# A minibinder against a polyketide cyclase

The target was a polyketide cyclase from Mycobacteriales.

Target sequence: MIEMEREVTTAVAPDRVFDYLSDFTTTEQWEPATVRTVRISGDGGVGTRYANTSRFAGRTSDLEYEVLGVTPGRSIQLRGHNDSLIAHDIITVTPCEGGSKVTYRIEFAFQGWLRWAEPILRIPVGSLMDNGVRGLQRELAKL

Starting binder sequence: SLKKLAQLIRTIIRAGARIYELVVDYLRKEPKSEEDAHELESAFEMKVVNALVTVVEALYNYHQYVKREAQQ

Computed backbone of the complex, before any changes:
């Protein structure tokens, strides 16, 4: 399993940051790898589902995400899946001096023979996370 | 069999040659901006990862072949 975590700080208030990030469709705005994220069902709470299309390692992948948990104003956890991958995204917003800190954690469990490739796949996963941090910093600055 | 092992070794050698070419090409380029440097790095990374993943698939398939032979 590939586990990675990145932190972003912003001058924006925690509640505004959380409201933005808890809507997973905003990945179209801040995550450069995202081609499309649309809400299939739900209101943003537990059980909300999204269809995601993203570019990864030169390929396009479709995942379905479901919201597993919400701590209002603080955290949201999603589980994404397709035939090749089970993904957990854990987004935490913490108040800090001058604004907010966002902690974005991912846990990627590649399936089948791709499990053997996980050491190699850490490279493009790292790039995805780094590009995501830059995109998020940019988009949060617009709030 | 030796034929399956030879196929695996050939795949590894071809991937190594491909990666060497990718490294040489990447190091030869001189990006004009920070955005150009990022694009070049991303393309290089993608191509190297794809070459390496091809080797992993070949290793997996060879492992499955050997496992089947051991079980009859």
């Amino acid at each position: 399993m590939i586990e990675m975590e990145r932190e972003v700080t912003t001058a924006v208030a925690p509640d505004r940051v959380f409201d933005y990030l808890s809507d997973f469709t905003t990945t179209e705005q801040w995550e450069p790898a995202t081609v499309r994220t649309v809400r299939i069902s739900g209101d943003g709470g537990v059980g909300t589902r999204y269809a995601n299309t993203s570019r990864f390692a030169g390929r396009t992948s479709d995942l379905e995400y479901e919201v597993l948990g919400v701590t209002p104003g603080r955290s949201i956890q999603l589980r994404g899946h397709n035939d090749s991958l089970i993904a957990h995204d854990i987004i935490t917003v913490t108040p800090c001096e001058g604004g907010s800190k966002v902690t974005y954690r991912i846990e990627f469990a590649f399936q089948g023979w791709l499990r053997w490739a996980e050491p190699i796949l850490r490279i493009p996963v790292g790039s995805l996370m780094d590009n995501g941090v830059r995109g998020l910093q940019r988009e949060l600055a617009k709030l | 069999s030796l034929k399956k092992l030879a196929q695996l070794i050939r795949t590894i050698i071809r991937a190594g040659a491909r990666i060497y070419e990718l490294v040489v090409d990447y190091l030869r380029k001189e990006p004009k901006s920070e955005e150009d440097a990022h694009e070049l790095e991303s393309a290089f990374e993608m191509k190297v990862v794809n070459a390496l993943v091809t080797v992993v698939e070949a290793l997996y398939n060879y492992h499955q072949y050997v496992k089947r032979e051991a079980q009859q």

Nothing was measured in a lab: the structures were predicted, and every effect was judged from the computed interface.

## The middle and far end of the binder's second helix

The first candidate changed the binder's Glu45 to Gln, and predicted binding was about the same. The glutamate had only grazed the target's Ile123 and Ser127, and the glutamine made no lasting contact. Removing the charge alone brought no benefit, so the starting design remained the running best.

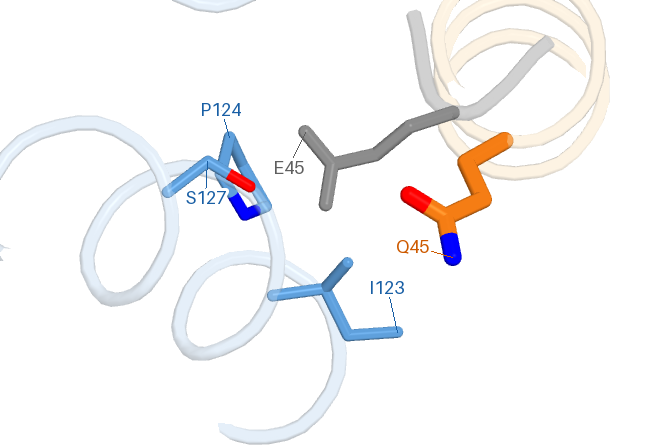
Glu45 to Gln beside target Ile123, Pro124 and Ser127, with the old side chain gray, the new one orange and target residues blue. Only one of the repeated predictions is pictured each time, with dashes for its possible hydrogen bonds; the text counts only contacts that most of the models share.

Mutating Tyr60 to Val, farther along the helix, made predicted binding far weaker. The tyrosine had lain against the target's Trp113 and Trp116, whereas the valine candidate could not be placed reliably. A short, branched side chain probably could not replace a ring's broad contact with two tryptophans.

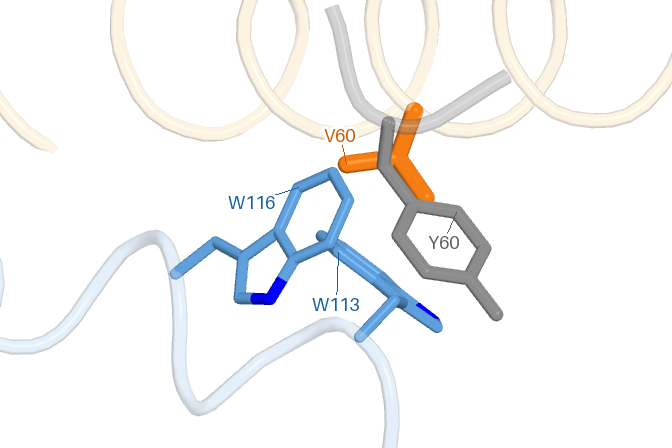
Tyr60 to Val, with target Trp113 and Trp116.

His63 to Tyr came out level with the running best and was not kept. Both rings rested on the target's Trp116, suggesting that either sufficed for this contact.

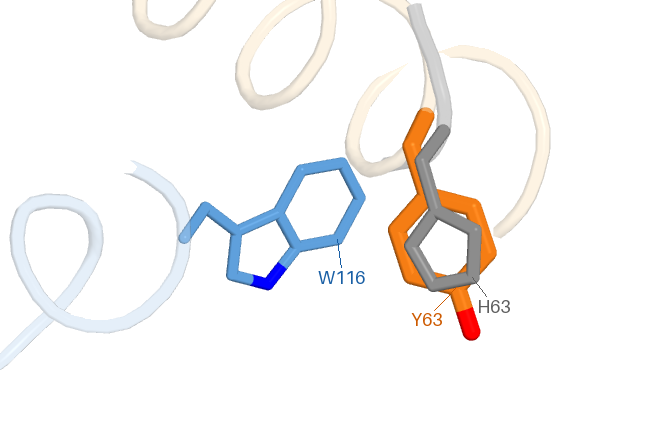
His63 to Tyr, next to target Trp116.

The next candidate, Tyr60 to Arg, came out far behind in the prediction. Where tyrosine had met the target's Trp113 and Trp116, arginine gave no dependable bound arrangement. Arginine can stack on tryptophan, but its flexible, charged side chain was apparently a poor substitute here.

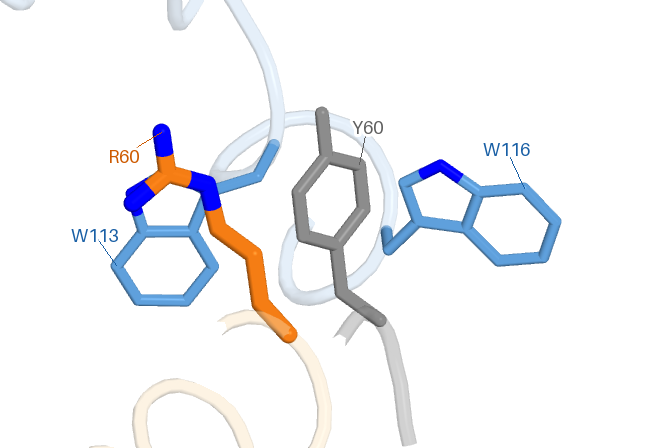
Tyr60 to Arg, with target Trp113 and Trp116.

With Glu45 to Ile, predicted binding was stronger, and this candidate became the running best. The isoleucine itself only brushed the target's Ile123. Nearby, the binder's Met46 moved from target Ala57 to Pro124, and binder Asn50 gained a hydrogen bond to the Ala57 backbone. A compact hydrophobic residue may have helped the helix settle against this largely nonpolar patch.

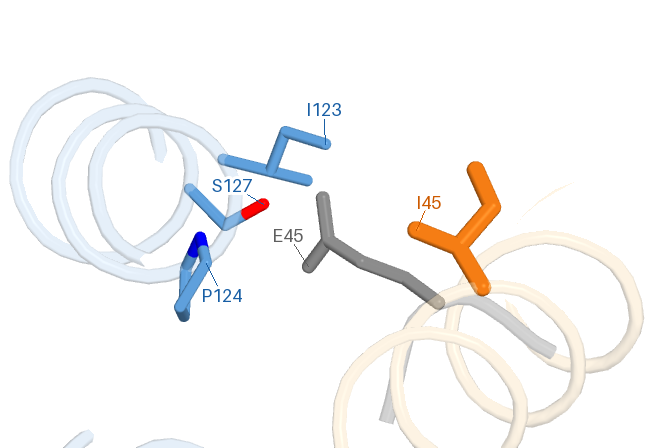
Glu45 to Ile, near target Ile123, Pro124 and Ser127.

On that background, Tyr60 to Ser left predicted binding much weaker. The ring that had covered target Trp113 and Trp116 was gone, and no convincing complex emerged. Small, polar serine presumably offered the tryptophans too little surface.

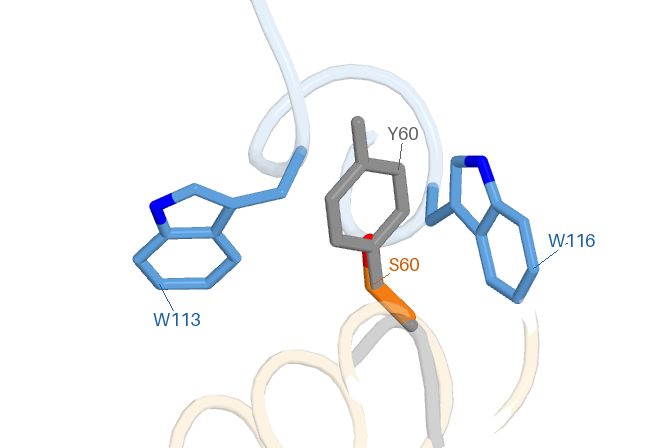
Tyr60 to Ser, with target Trp113 and Trp116.

## Around the target's Pro124 and Arg59

Val49 to Ala came out ahead in the prediction and joined Ile45 in the running best. Valine had touched the target's Ile120, Ile123 and Pro124, while alanine kept only Pro124, and binder Asn50 lost its bond to the backbone of target Ala57. In exchange, binder His38 reached target Arg134, and binder Ser42 formed hydrogen bonds to target Ser127 and Asn131. The smaller side chain probably let the early part of the helix lie closer, so that giving up local packing improved the fit overall.

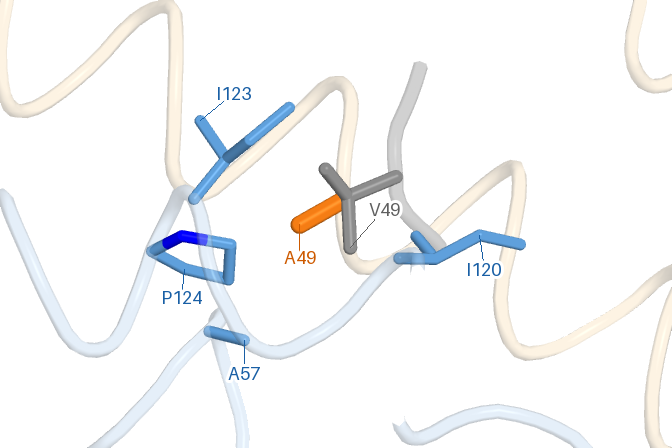
Val49 to Ala, among target Ala57, Ile120, Ile123 and Pro124.

Changing Glu57 to Tyr weakened predicted binding sharply. Glutamate had leaned on the target's Trp113, but tyrosine met target Arg59 and Leu114, with the binder sitting differently. The ring may not have fitted the original arrangement.

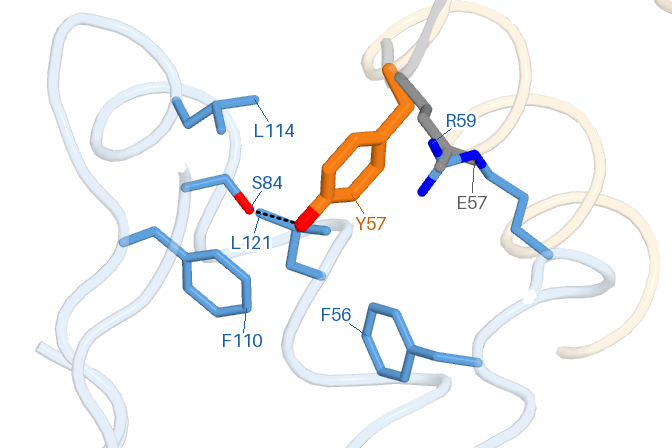
Glu57 to Tyr, with the old binder laid onto the new pose near target Phe56, Arg59, Leu114 and Leu121.

Ile45 to Met fell far behind the running best in the prediction. By then the isoleucine was in contact with target Ile123, Pro124 and Ser127, of which methionine retained only Ile123. The binder also lost both Ser42 hydrogen bonds and the contact between its His38 and target Arg134. Hydrophobicity alone seemed insufficient, and isoleucine's branched shape may have been what held this stretch in place.

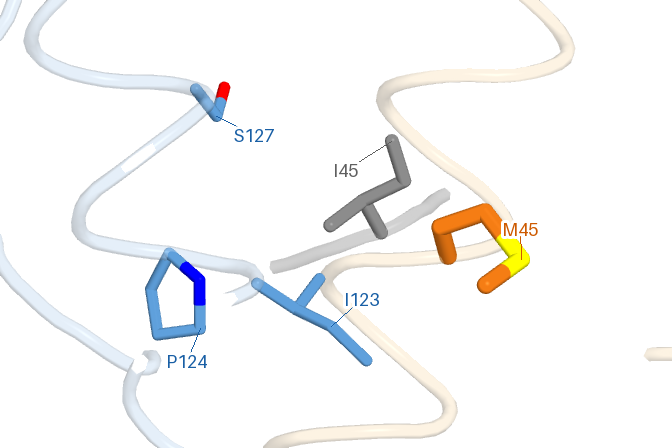
Ile45 to Met, beside target Ile123, Pro124 and Ser127.

Predicted binding was much weaker after mutating Asn50 to Leu. In the running best, the asparagine formed a hydrogen bond with the target's Arg59. Leucine, whose side chain cannot make that bond, lay against target Ala57 instead. Binder Ile45 came away from target Pro124 and Ser127, and binder Met46 from target Phe56, suggesting that the polar link helped position its neighbors.

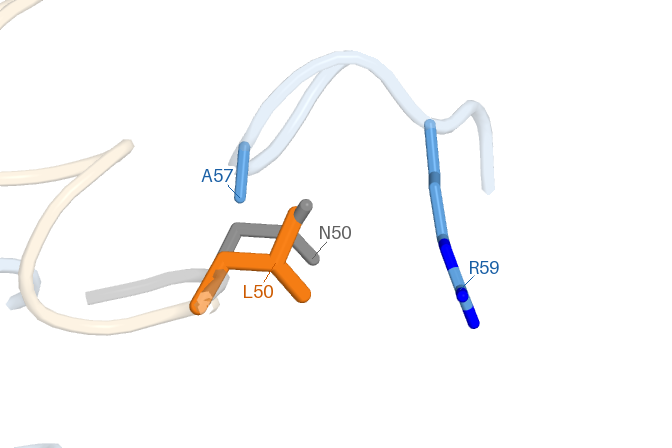
Asn50 to Leu, with target Ala57 and Arg59.

Asn50 to Asp made little difference to predicted binding, and asparagine stayed. Aspartate replaced the hydrogen bond to target Arg59 with a salt bridge and touched target Ala57 and Gly58. A short polar partner for the arginine appeared to be enough, whether charged or neutral.

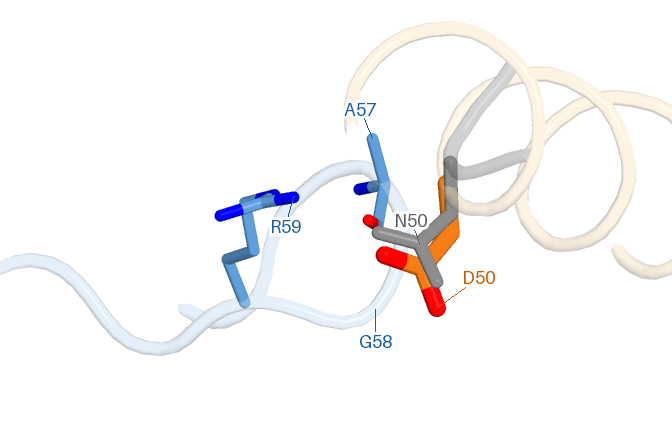
Asn50 to Asp, with target Ala57, Gly58 and Arg59.

## The target's tryptophan pair

Tyr60 to Phe finished about even with the running best and was not carried forward. Phenylalanine kept the contacts with target Trp113 and Trp116, and binder Met46 picked up target Ser127. Set beside valine, arginine and serine, this suggested that the aromatic ring mattered and the hydroxyl was dispensable.

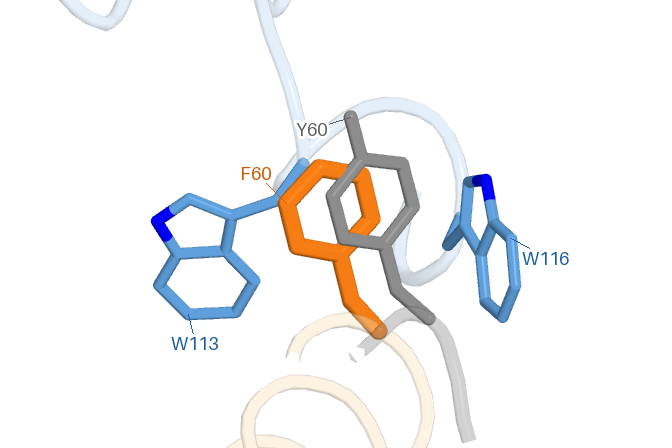
Tyr60 to Phe, against target Trp113 and Trp116.

Shortening Glu57 to Asp made predicted binding far weaker. Both residues touched the target's Trp113, so the contacts did not explain the drop. Aspartate's shorter reach or lower tendency to form a helix might have contributed.

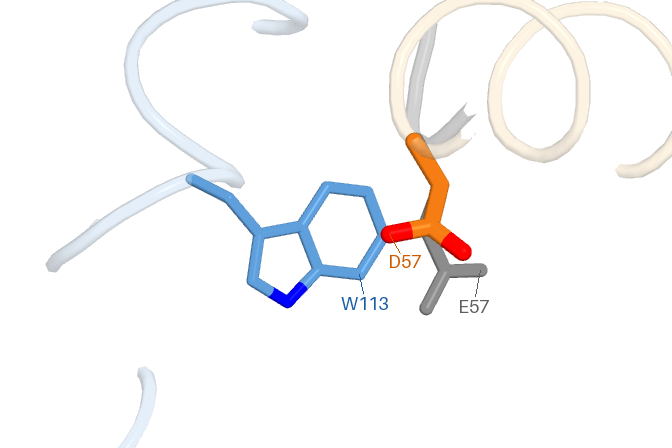
Glu57 to Asp, next to target Trp113.

After Leu59 to Met, predicted binding was essentially unchanged, and leucine was retained. Each side chain only skimmed the target's Trp116, as might be expected of a tolerant position at the rim.

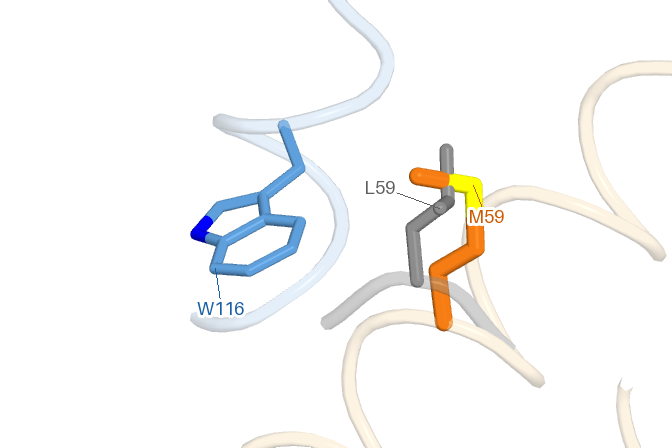
Leu59 to Met, near target Trp116.

## From the target's Asn131 to the middle of the interface

The candidate carrying Ser42 to Gln came out far behind in the prediction. Serine had formed hydrogen bonds with both Ser127 and Asn131 of the target. Glutamine kept the first but merely touched Asn131, and binder Ile45 lost contact with target Ile123. The longer side chain probably needed more room than this close approach allowed.

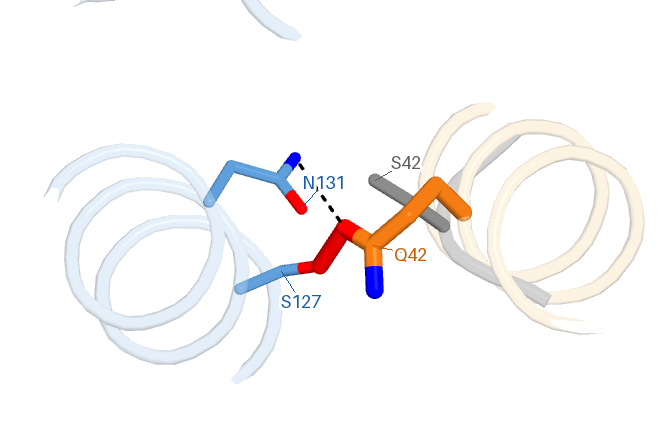
Ser42 to Gln, with target Ser127 and Asn131.

Asn50 to Trp gave much weaker predicted binding. The indole spread over the target's Phe56, Ala57 and Arg59, but the hydrogen bond to Arg59 disappeared. Binder Ser42 also lost its bond to target Asn131, and binder Ile45 left target Pro124 and Ser127. As with leucine, new packing apparently could not make up for the lost polar link and the disturbed neighbors.

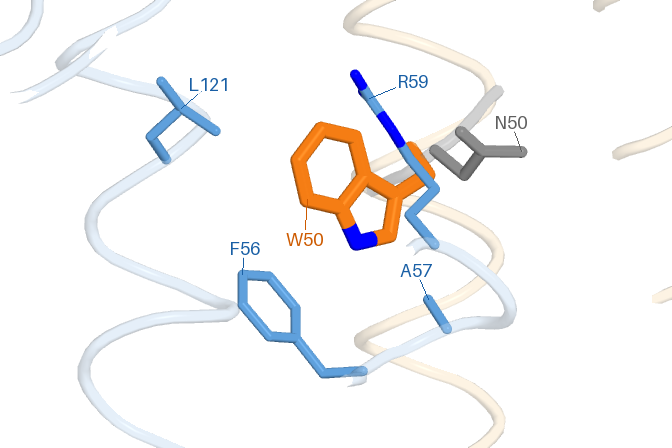
Asn50 to Trp, among target Phe56, Ala57, Arg59 and Leu121.

Mutating Val53 to Leu strengthened predicted binding and gave a new running best. Leucine kept valine's contacts with target Trp113 and Leu121 and also reached Arg59, while binder Tyr60 gained a contact with target Gly112. The extra carbon probably filled space between the target's strand and its helical surface, and leucine's greater preference for helices may have helped.

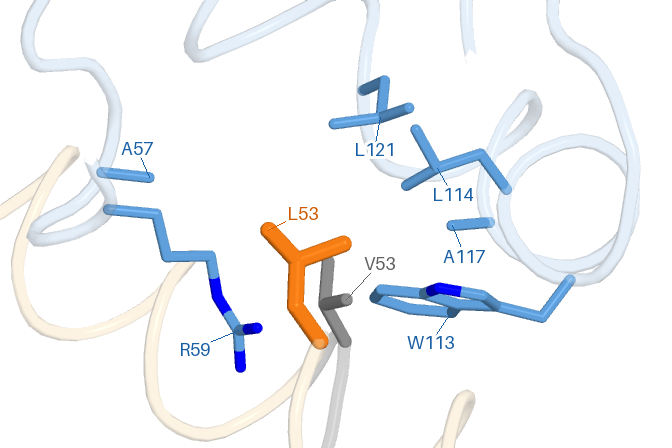
Val53 to Leu, surrounded by target Ala57, Arg59, Trp113, Leu114, Ala117 and Leu121.

## The interface as a whole

The best design overall combined Glu45 to Ile, Val49 to Ala and Val53 to Leu. It came out far ahead of the start in the prediction, with a confidently modelled interface.

Final binder sequence: SLKKLAQLIRTIIRAGARIYELVVDYLRKEPKSEEDAHELESAFIMKVANALLTVVEALYNYHQYVKREAQQ

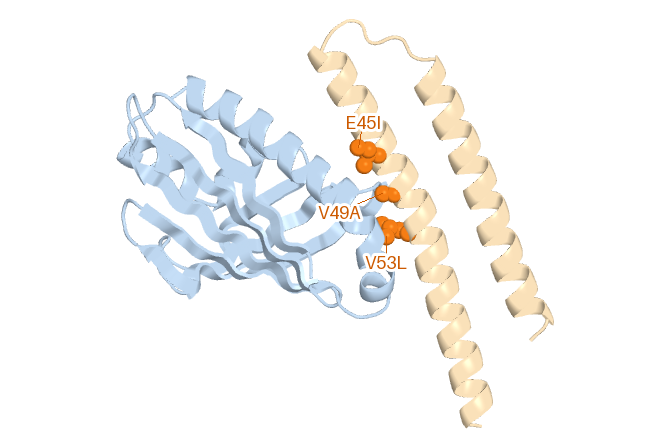
The final complex, with the target pale blue, the binder pale orange and the side chains that differ from the start as orange spheres.

For this target, the predictions favored one binder helix laid along the hydrophobic surface from Trp113 to Leu128. In the middle of that helix, they preferred a branched isoleucine at 45, a small alanine at 49 over target Pro124, and leucine at 53. Binder Met46, Leu52 and Val56 added nonpolar contacts but were never varied. At the target's tryptophan pair, the preference was for an aromatic ring at binder position 60, either Tyr or Phe, while positions 59 and 63 each tolerated the one similar residue tried.

The favored polar residues on the binder were a small serine at 42, facing target Ser127 and Asn131, and Asn or Asp at 50, facing target Arg59. Glutamate was preferred at 57. In the final model, it formed a salt bridge with Arg59, binder Thr54 made a hydrogen bond to the same arginine, and binder His38 made hydrogen bonds to target Asn131 and Arg134.

The predictions argued against removing the ring at 60, lengthening 42 to glutamine, using methionine at 45, placing hydrophobic bulk at 50, or swapping Glu57 for Asp or Tyr. They favored side chains sized to let the whole helix stay against the target.